# A minibinder for a bacterial helix-turn-helix regulator, swap by swap

The starting design was a 76-residue minibinder that laid two of its helices against a helix-turn-helix transcriptional regulator from Gammaproteobacteria.

Target: MQHGYILAFGRRTLMDNKLAFAAALRAMRASKGMTQEMLARATSRPYVGRLEKGESTPSVEKLQALSEALGISPLTLLALMLSVQEDQPTSAVLARLKQDLTQFEKAGGPQLLQRQVADGQLVPRTTGVPMDADRLADVLRHKAAGFTQKETAVRLGISTSTVHDMWKMNDQAE

Starting binder: SEESREKMERIIEKFEKVLKKIKEEEGEVSEAEAKLVFNFALAFFKSNFPDDEESKKLYEEFRRRIEELIEKAMSQ

Modelled complex:
Amino acid sequence: MQHGYILAFGRRTLMDNKLAFAAALRAMRASKGMTQEMLARATSRPYVGRLEKGESTPSVEKLQALSEALGISPLTLLALMLSVQEDQPTSAVLARLKQDLTQFEKAGGPQLLQRQVADGQLVPRTTGVPMDADRLADVLRHKAAGFTQKETAVRLGISTSTVHDMWKMNDQAE
Amino acid sequence: SEESREKMERIIEKFEKVLKKIKEEEGEVSEAEAKLVFNFALAFFKSNFPDDEESKKLYEEFRRRIEELIEKAMSQ
């Protein structure tokens, strides 16, 4: 009975994602009554052919283009792919998605996500205390010499928050 | 793990550079500077590694190697 999925019993690997995506795309296209040629308007006919033969998977850009042509969310194609790959109903796939998003929200995730983008651009990654050896050496030399955080920042031409973070690290060791 | 050890080695190398820079600028590493470097290095390790048994073993090695770097920097 457990040989009921695509892989033979005794092989406990997930279905290949190229094959799972191909199945999802074929099924969705058929449900919409669309030909491969109609879908190829969003990309190319040879490319649609390769996808439905399980020879490749789409980039995020191509997934969005295919989904637009089908009139669906890209999440729908991914949910179908995962459903086939994991031999689970789409309702189970969606329940897991909801659980994951709920946990992300509880962890303050939406604010973290919003901080990654400003004015349509990716915000440059802020590092913690920079591990620039020259800068760290200069800050510690000034601290040893008795300069304040503000005096150190002015003398080194760096932000007071950078100096503060480095000082805070030293204070934690005590 | 091999990844954790490589991370530790990169951190040790950076603190070696810190000590070299201080010595270049001042001709020596003072006791006050050595203490600040030592304390910073230990706190930095703790902030970059989890509190588990592997990391505790790496911490003891890290501490010893930073002490050796500082002693060498102060003696030359």

On helix 1, the binder's V18 and I22 covered the target's A137, and E26 formed a salt bridge with target R141. Helix 2 set L36, F40 and F44 against a largely nonpolar surface including target L140 and M169. Throughout, residues numbered above 100 belong to the target and the rest to the binder.

All structures and effects on binding here come from computation, not experiment. Each candidate was built from the incumbent, the best design so far, and compared with it.

## The nonpolar middle

The first candidate combined E25Q and L36F, and ranked far worse. E25 had touched R141, while L36 lay against L140, K143 and A144. No reliable pose emerged. Phenylalanine may have been too bulky, though either swap could be responsible.

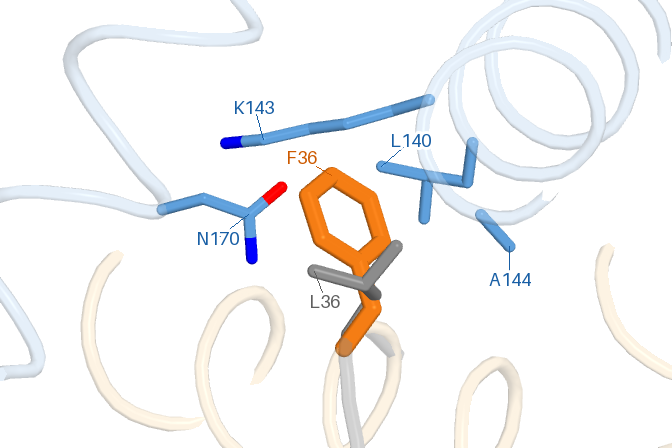
L36F is overlaid on the earlier pose near target L140, K143, A144 and N170, with the old side chain gray, the new one orange and target residues blue. Only one of the repeated predictions is pictured each time, with dashes for its possible hydrogen bonds; a bond that most other predictions lack is treated as absent in the text.

With K17R and F40L, predicted affinity fell sharply. K17 had only grazed A133, but F40 reached L136, L140, M166, M169 and N170. The complex became too uncertain to inspect; the smaller leucine plausibly left that site underfilled.

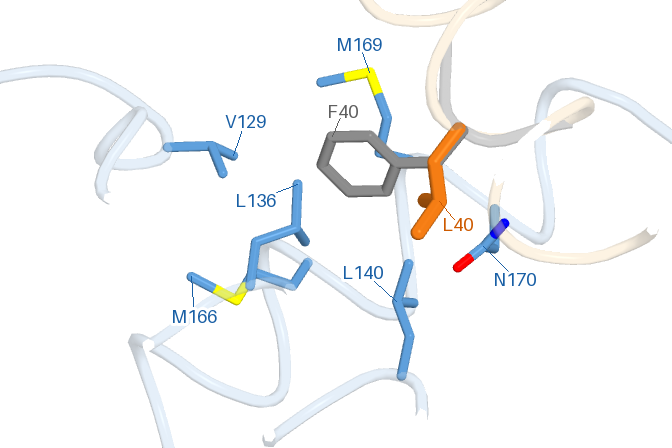
F40L is overlaid on the earlier pose among target L136, L140, M166 and M169.

Pairing K17A with V18A greatly reduced predicted binding and left the binder's placement unresolved. V18 had covered A133, L136 and A137, so trimming it probably mattered more than trimming the peripheral lysine.

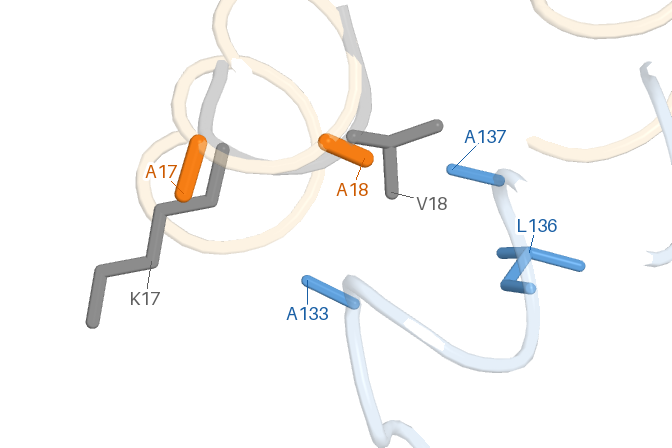
V18A and K17A are overlaid on the earlier pose beside target A133, L136 and A137.

## Helix 1, from target A133 to R141

E26K alone ranked far worse. A positive side chain replaced the salt-bridge partner of the positive R141, and no dependable pose remained. Attraction had likely turned into repulsion.

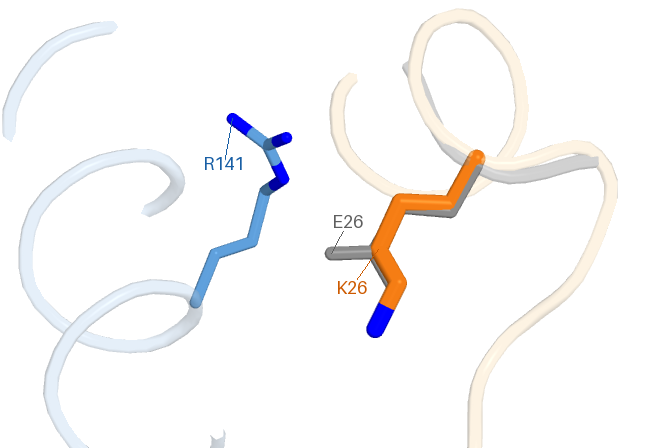
E26K is overlaid on the earlier pose next to target R141.

The modelled interface deteriorated badly with E26L and L36V. Leucine could not pair with the charge of R141, and valine offered less reach toward L140 and A144. Without a trustworthy structure or separate swaps, the blame could not be divided.

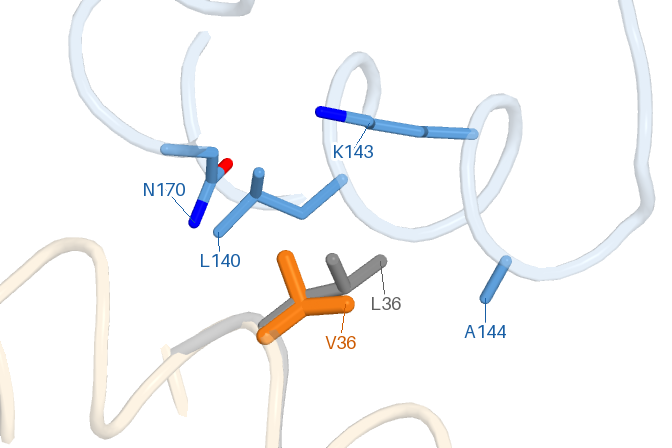
L36V is overlaid on the earlier pose near target L140, K143 and A144.

Next came E25V, and predicted affinity rose. Both side chains rested against R141, but unlike its neighbor E26, E25 had made no salt bridge. Valine may have suited the arginine's hydrocarbon stem better. This candidate became the incumbent.

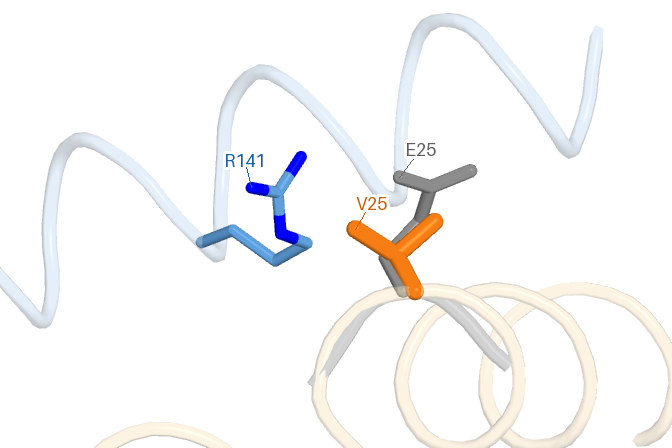
E25V appears beside target R141, with the old binder overlaid on the new pose.

K17Y left predicted binding essentially unchanged. Where lysine had brushed A133, tyrosine packed against A133 and D134 and hydrogen-bonded to D134. The binder also shifted, gaining contact with A144 and A173 while F15 and V18 lost L136. The gains and losses may have cancelled, and K17 stayed.

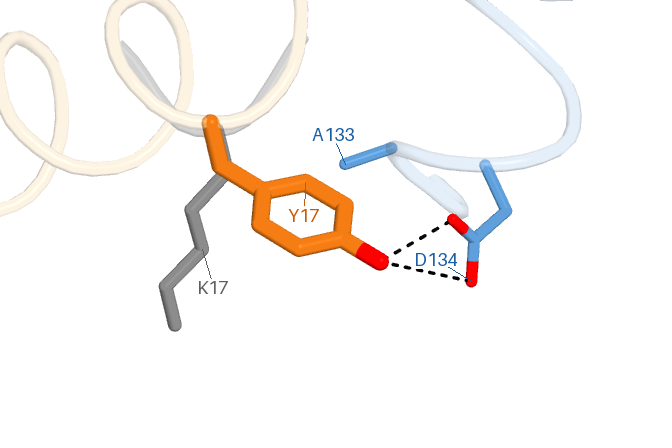
K17Y is shown with target A133 and D134.

## Helix 2 and the surface around target M169

A candidate carrying E26K and F44W ranked far worse, with no credible pose. In the incumbent, F44 touched T127 and M131. Since E26K had been so damaging alone, this said little about tryptophan.

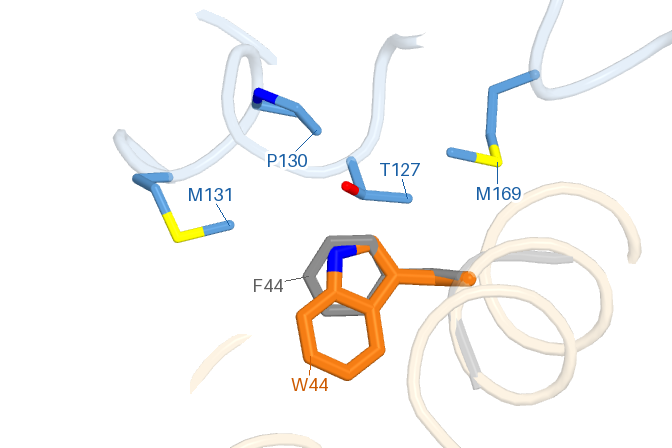
F44W is overlaid on the earlier pose near target T127, P130, M131 and M169.

Predicted affinity dropped steeply for A43I with D52A, and the docking became uncertain. D52, in a binder loop, had no stable target contact, whereas A43 sat against M169. A branched isoleucine may have crowded that spot.

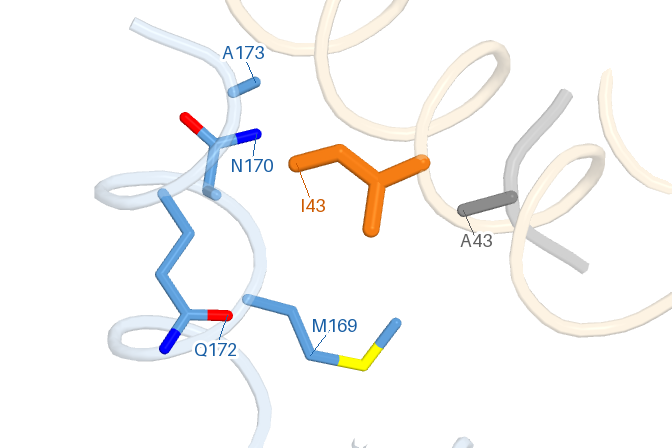
A43I is shown with target M169, N170, Q172 and A173.

N39D made no real difference to the ranking and was not kept. Aspartate preserved the asparagine's contact with A173 but put a negative charge near E174. Any repulsion was apparently mild.

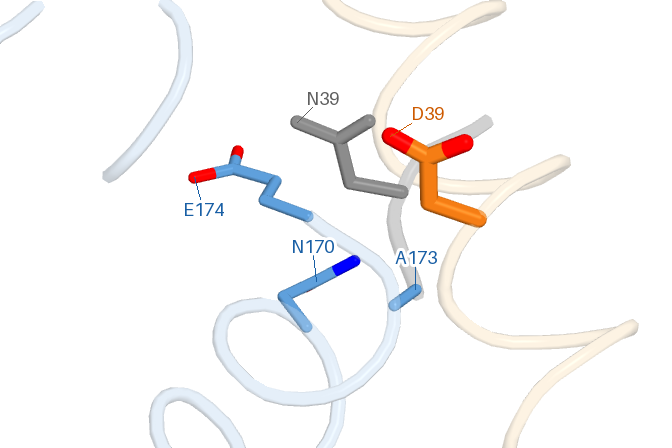
N39D is shown with target N170, A173 and E174.

Together, E26Q and F44A were expected to reduce affinity substantially. Q26 still hydrogen-bonded to R141, but the salt bridge was gone. A44 gave up the phenylalanine's packing on T127 and M131 and only skimmed V129 and M169. N39 also lost A173, and new contacts from K14 and F15 to V129 evidently did not compensate.

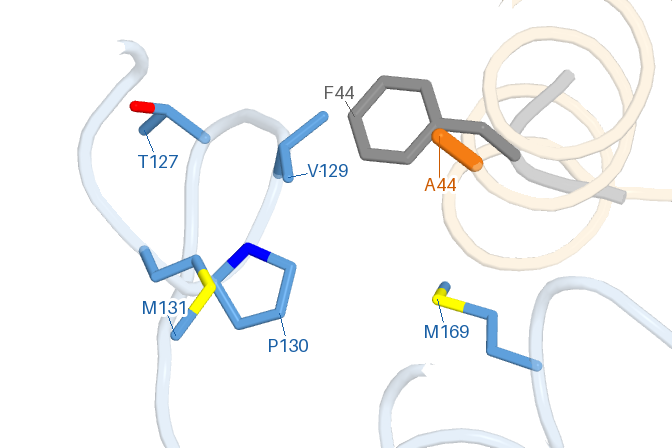
F44A is shown with target T127, V129, M131 and M169.

The modelled interface improved with K14P and F40Y, and both were carried forward. P14 kept the lysine's packing on M131 but lost its hydrogen bond to that residue's backbone. Y40 held the phenylalanine's contacts except L140, and F15 lost L136. These losses do not explain the gain, and neither swap was tested alone.

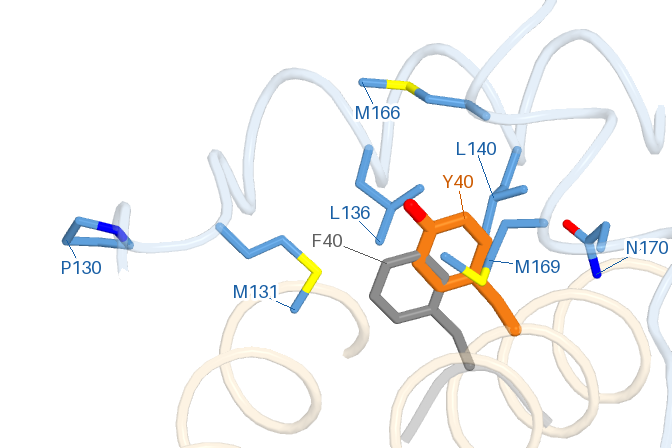
F40Y is shown among target L136, L140, M166, M169 and N170.

S4D with Y40K ranked far worse and yielded no convincing pose. S4 had no lasting contact with the target, so the likelier cause was a charged lysine replacing the ring among L136, M166 and M169.

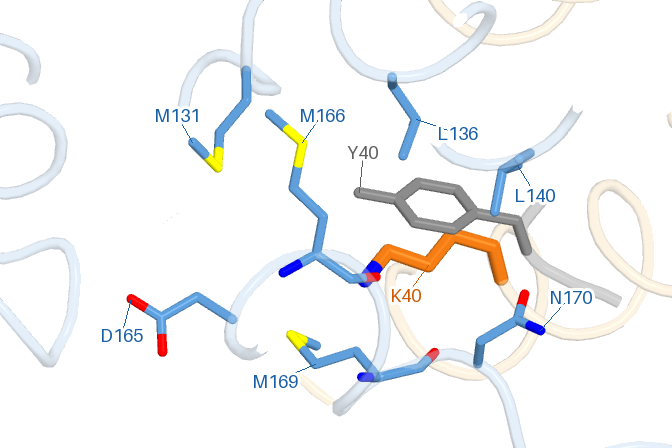
Y40K is shown near target L136, D165, M166 and M169.

## Across both helices

Predicted affinity held about level with V18T. Threonine, shaped much like valine, still covered L136 and A137 and traded packing on A133 for a hydrogen bond to its backbone. F15 regained L136. Shape seemed to count for more than strict hydrophobicity here, and the incumbent kept V18.

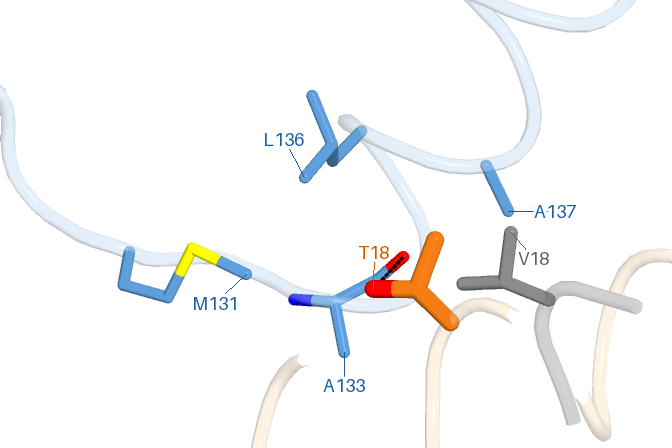
V18T is shown with target A133, L136 and A137.

For Y40D and A43Q, predicted binding was severely reduced and the pose was indeterminate. Aspartate brought charge to the tyrosine's mostly nonpolar site, while glutamine added bulk where A43 met M169 and Q172. Either could have disrupted the fit.

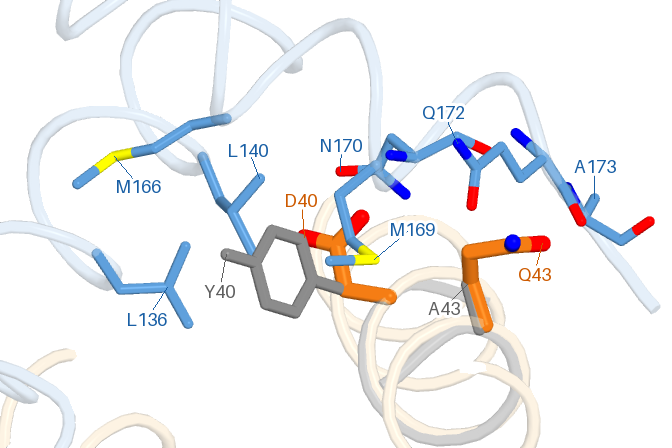
Y40D and A43Q are overlaid on the earlier pose near target L136, M166, M169 and Q172.

The candidate with K21R and F44V ranked better and took over as incumbent. R21 retained the lysine's contacts with D134 and A137 and added a salt bridge to D138. F44 by then only grazed M169, whereas V44 nestled against G128, V129 and M169. Both changes plausibly helped, though neither was isolated.

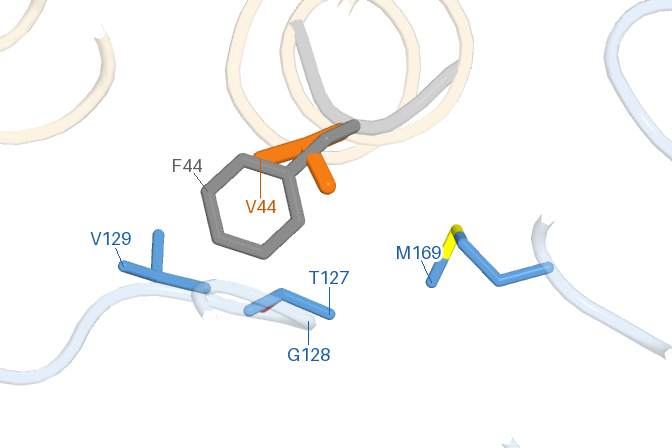
F44V appears with target T127, G128, V129 and M169, the old binder overlaid on the new pose.

N39L with S47V sent predicted affinity far down. N39 had touched A173, and S47 had touched T127. No pose could be trusted, but these polar side chains may have suited the interface's edges better than nonpolar ones.

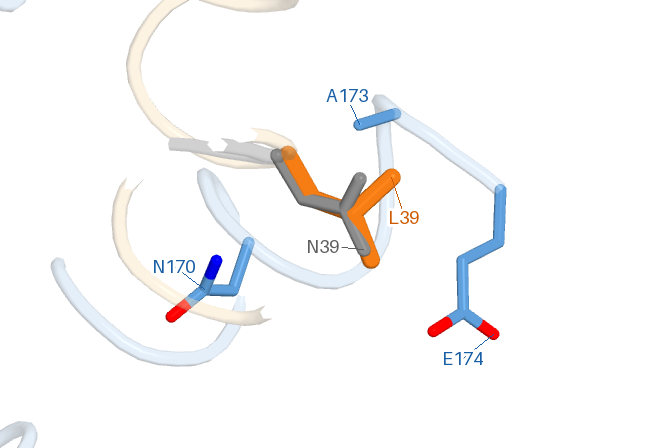
N39L is overlaid on the earlier pose beside target N170, A173 and E174.

## The whole interface

The best design carried K14P, K21R, E25V, F40Y and F44V. It ranked far better than the start, and its interface was predicted with confidence.

Final binder: SEESREKMERIIEPFEKVLKRIKEVEGEVSEAEAKLVFNYALAVFKSNFPDDEESKKLYEEFRRRIEELIEKAMSQ

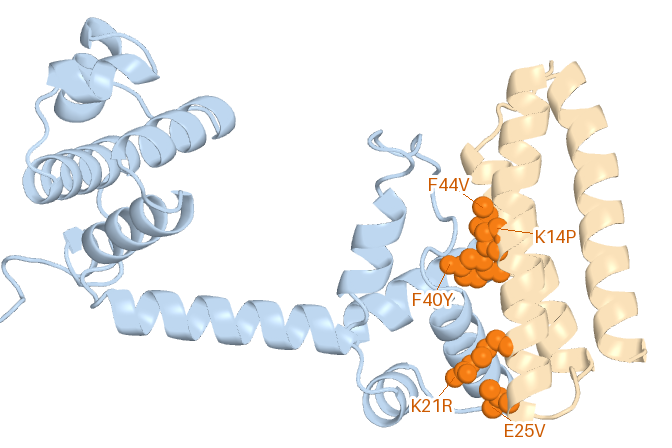
The final complex shows the target in pale blue and the binder in pale orange, with side chains changed from the start as orange spheres.

On helix 1, the predictions favor a valine-sized side chain at 18 over target L136 and A137, with I22 alongside. Target R141 is best met by valine at 25 and glutamate at 26, the latter being the clearest charge preference. Arginine at 21 can pair with target D138.

On helix 2, they favor leucine at 36 against target L140 and A144, an aromatic ring at 40 against M166 and M169, and a small residue at 43. Valine fits at 44 beside the target loop, although its benefit appeared only together with R21.

The predictions argue most directly against lysine at 26. Evidence from paired swaps also cautions against losing the ring at 40, resizing 36, enlarging 43, cutting 18 or 44 to alanine, and making both 39 and 47 nonpolar.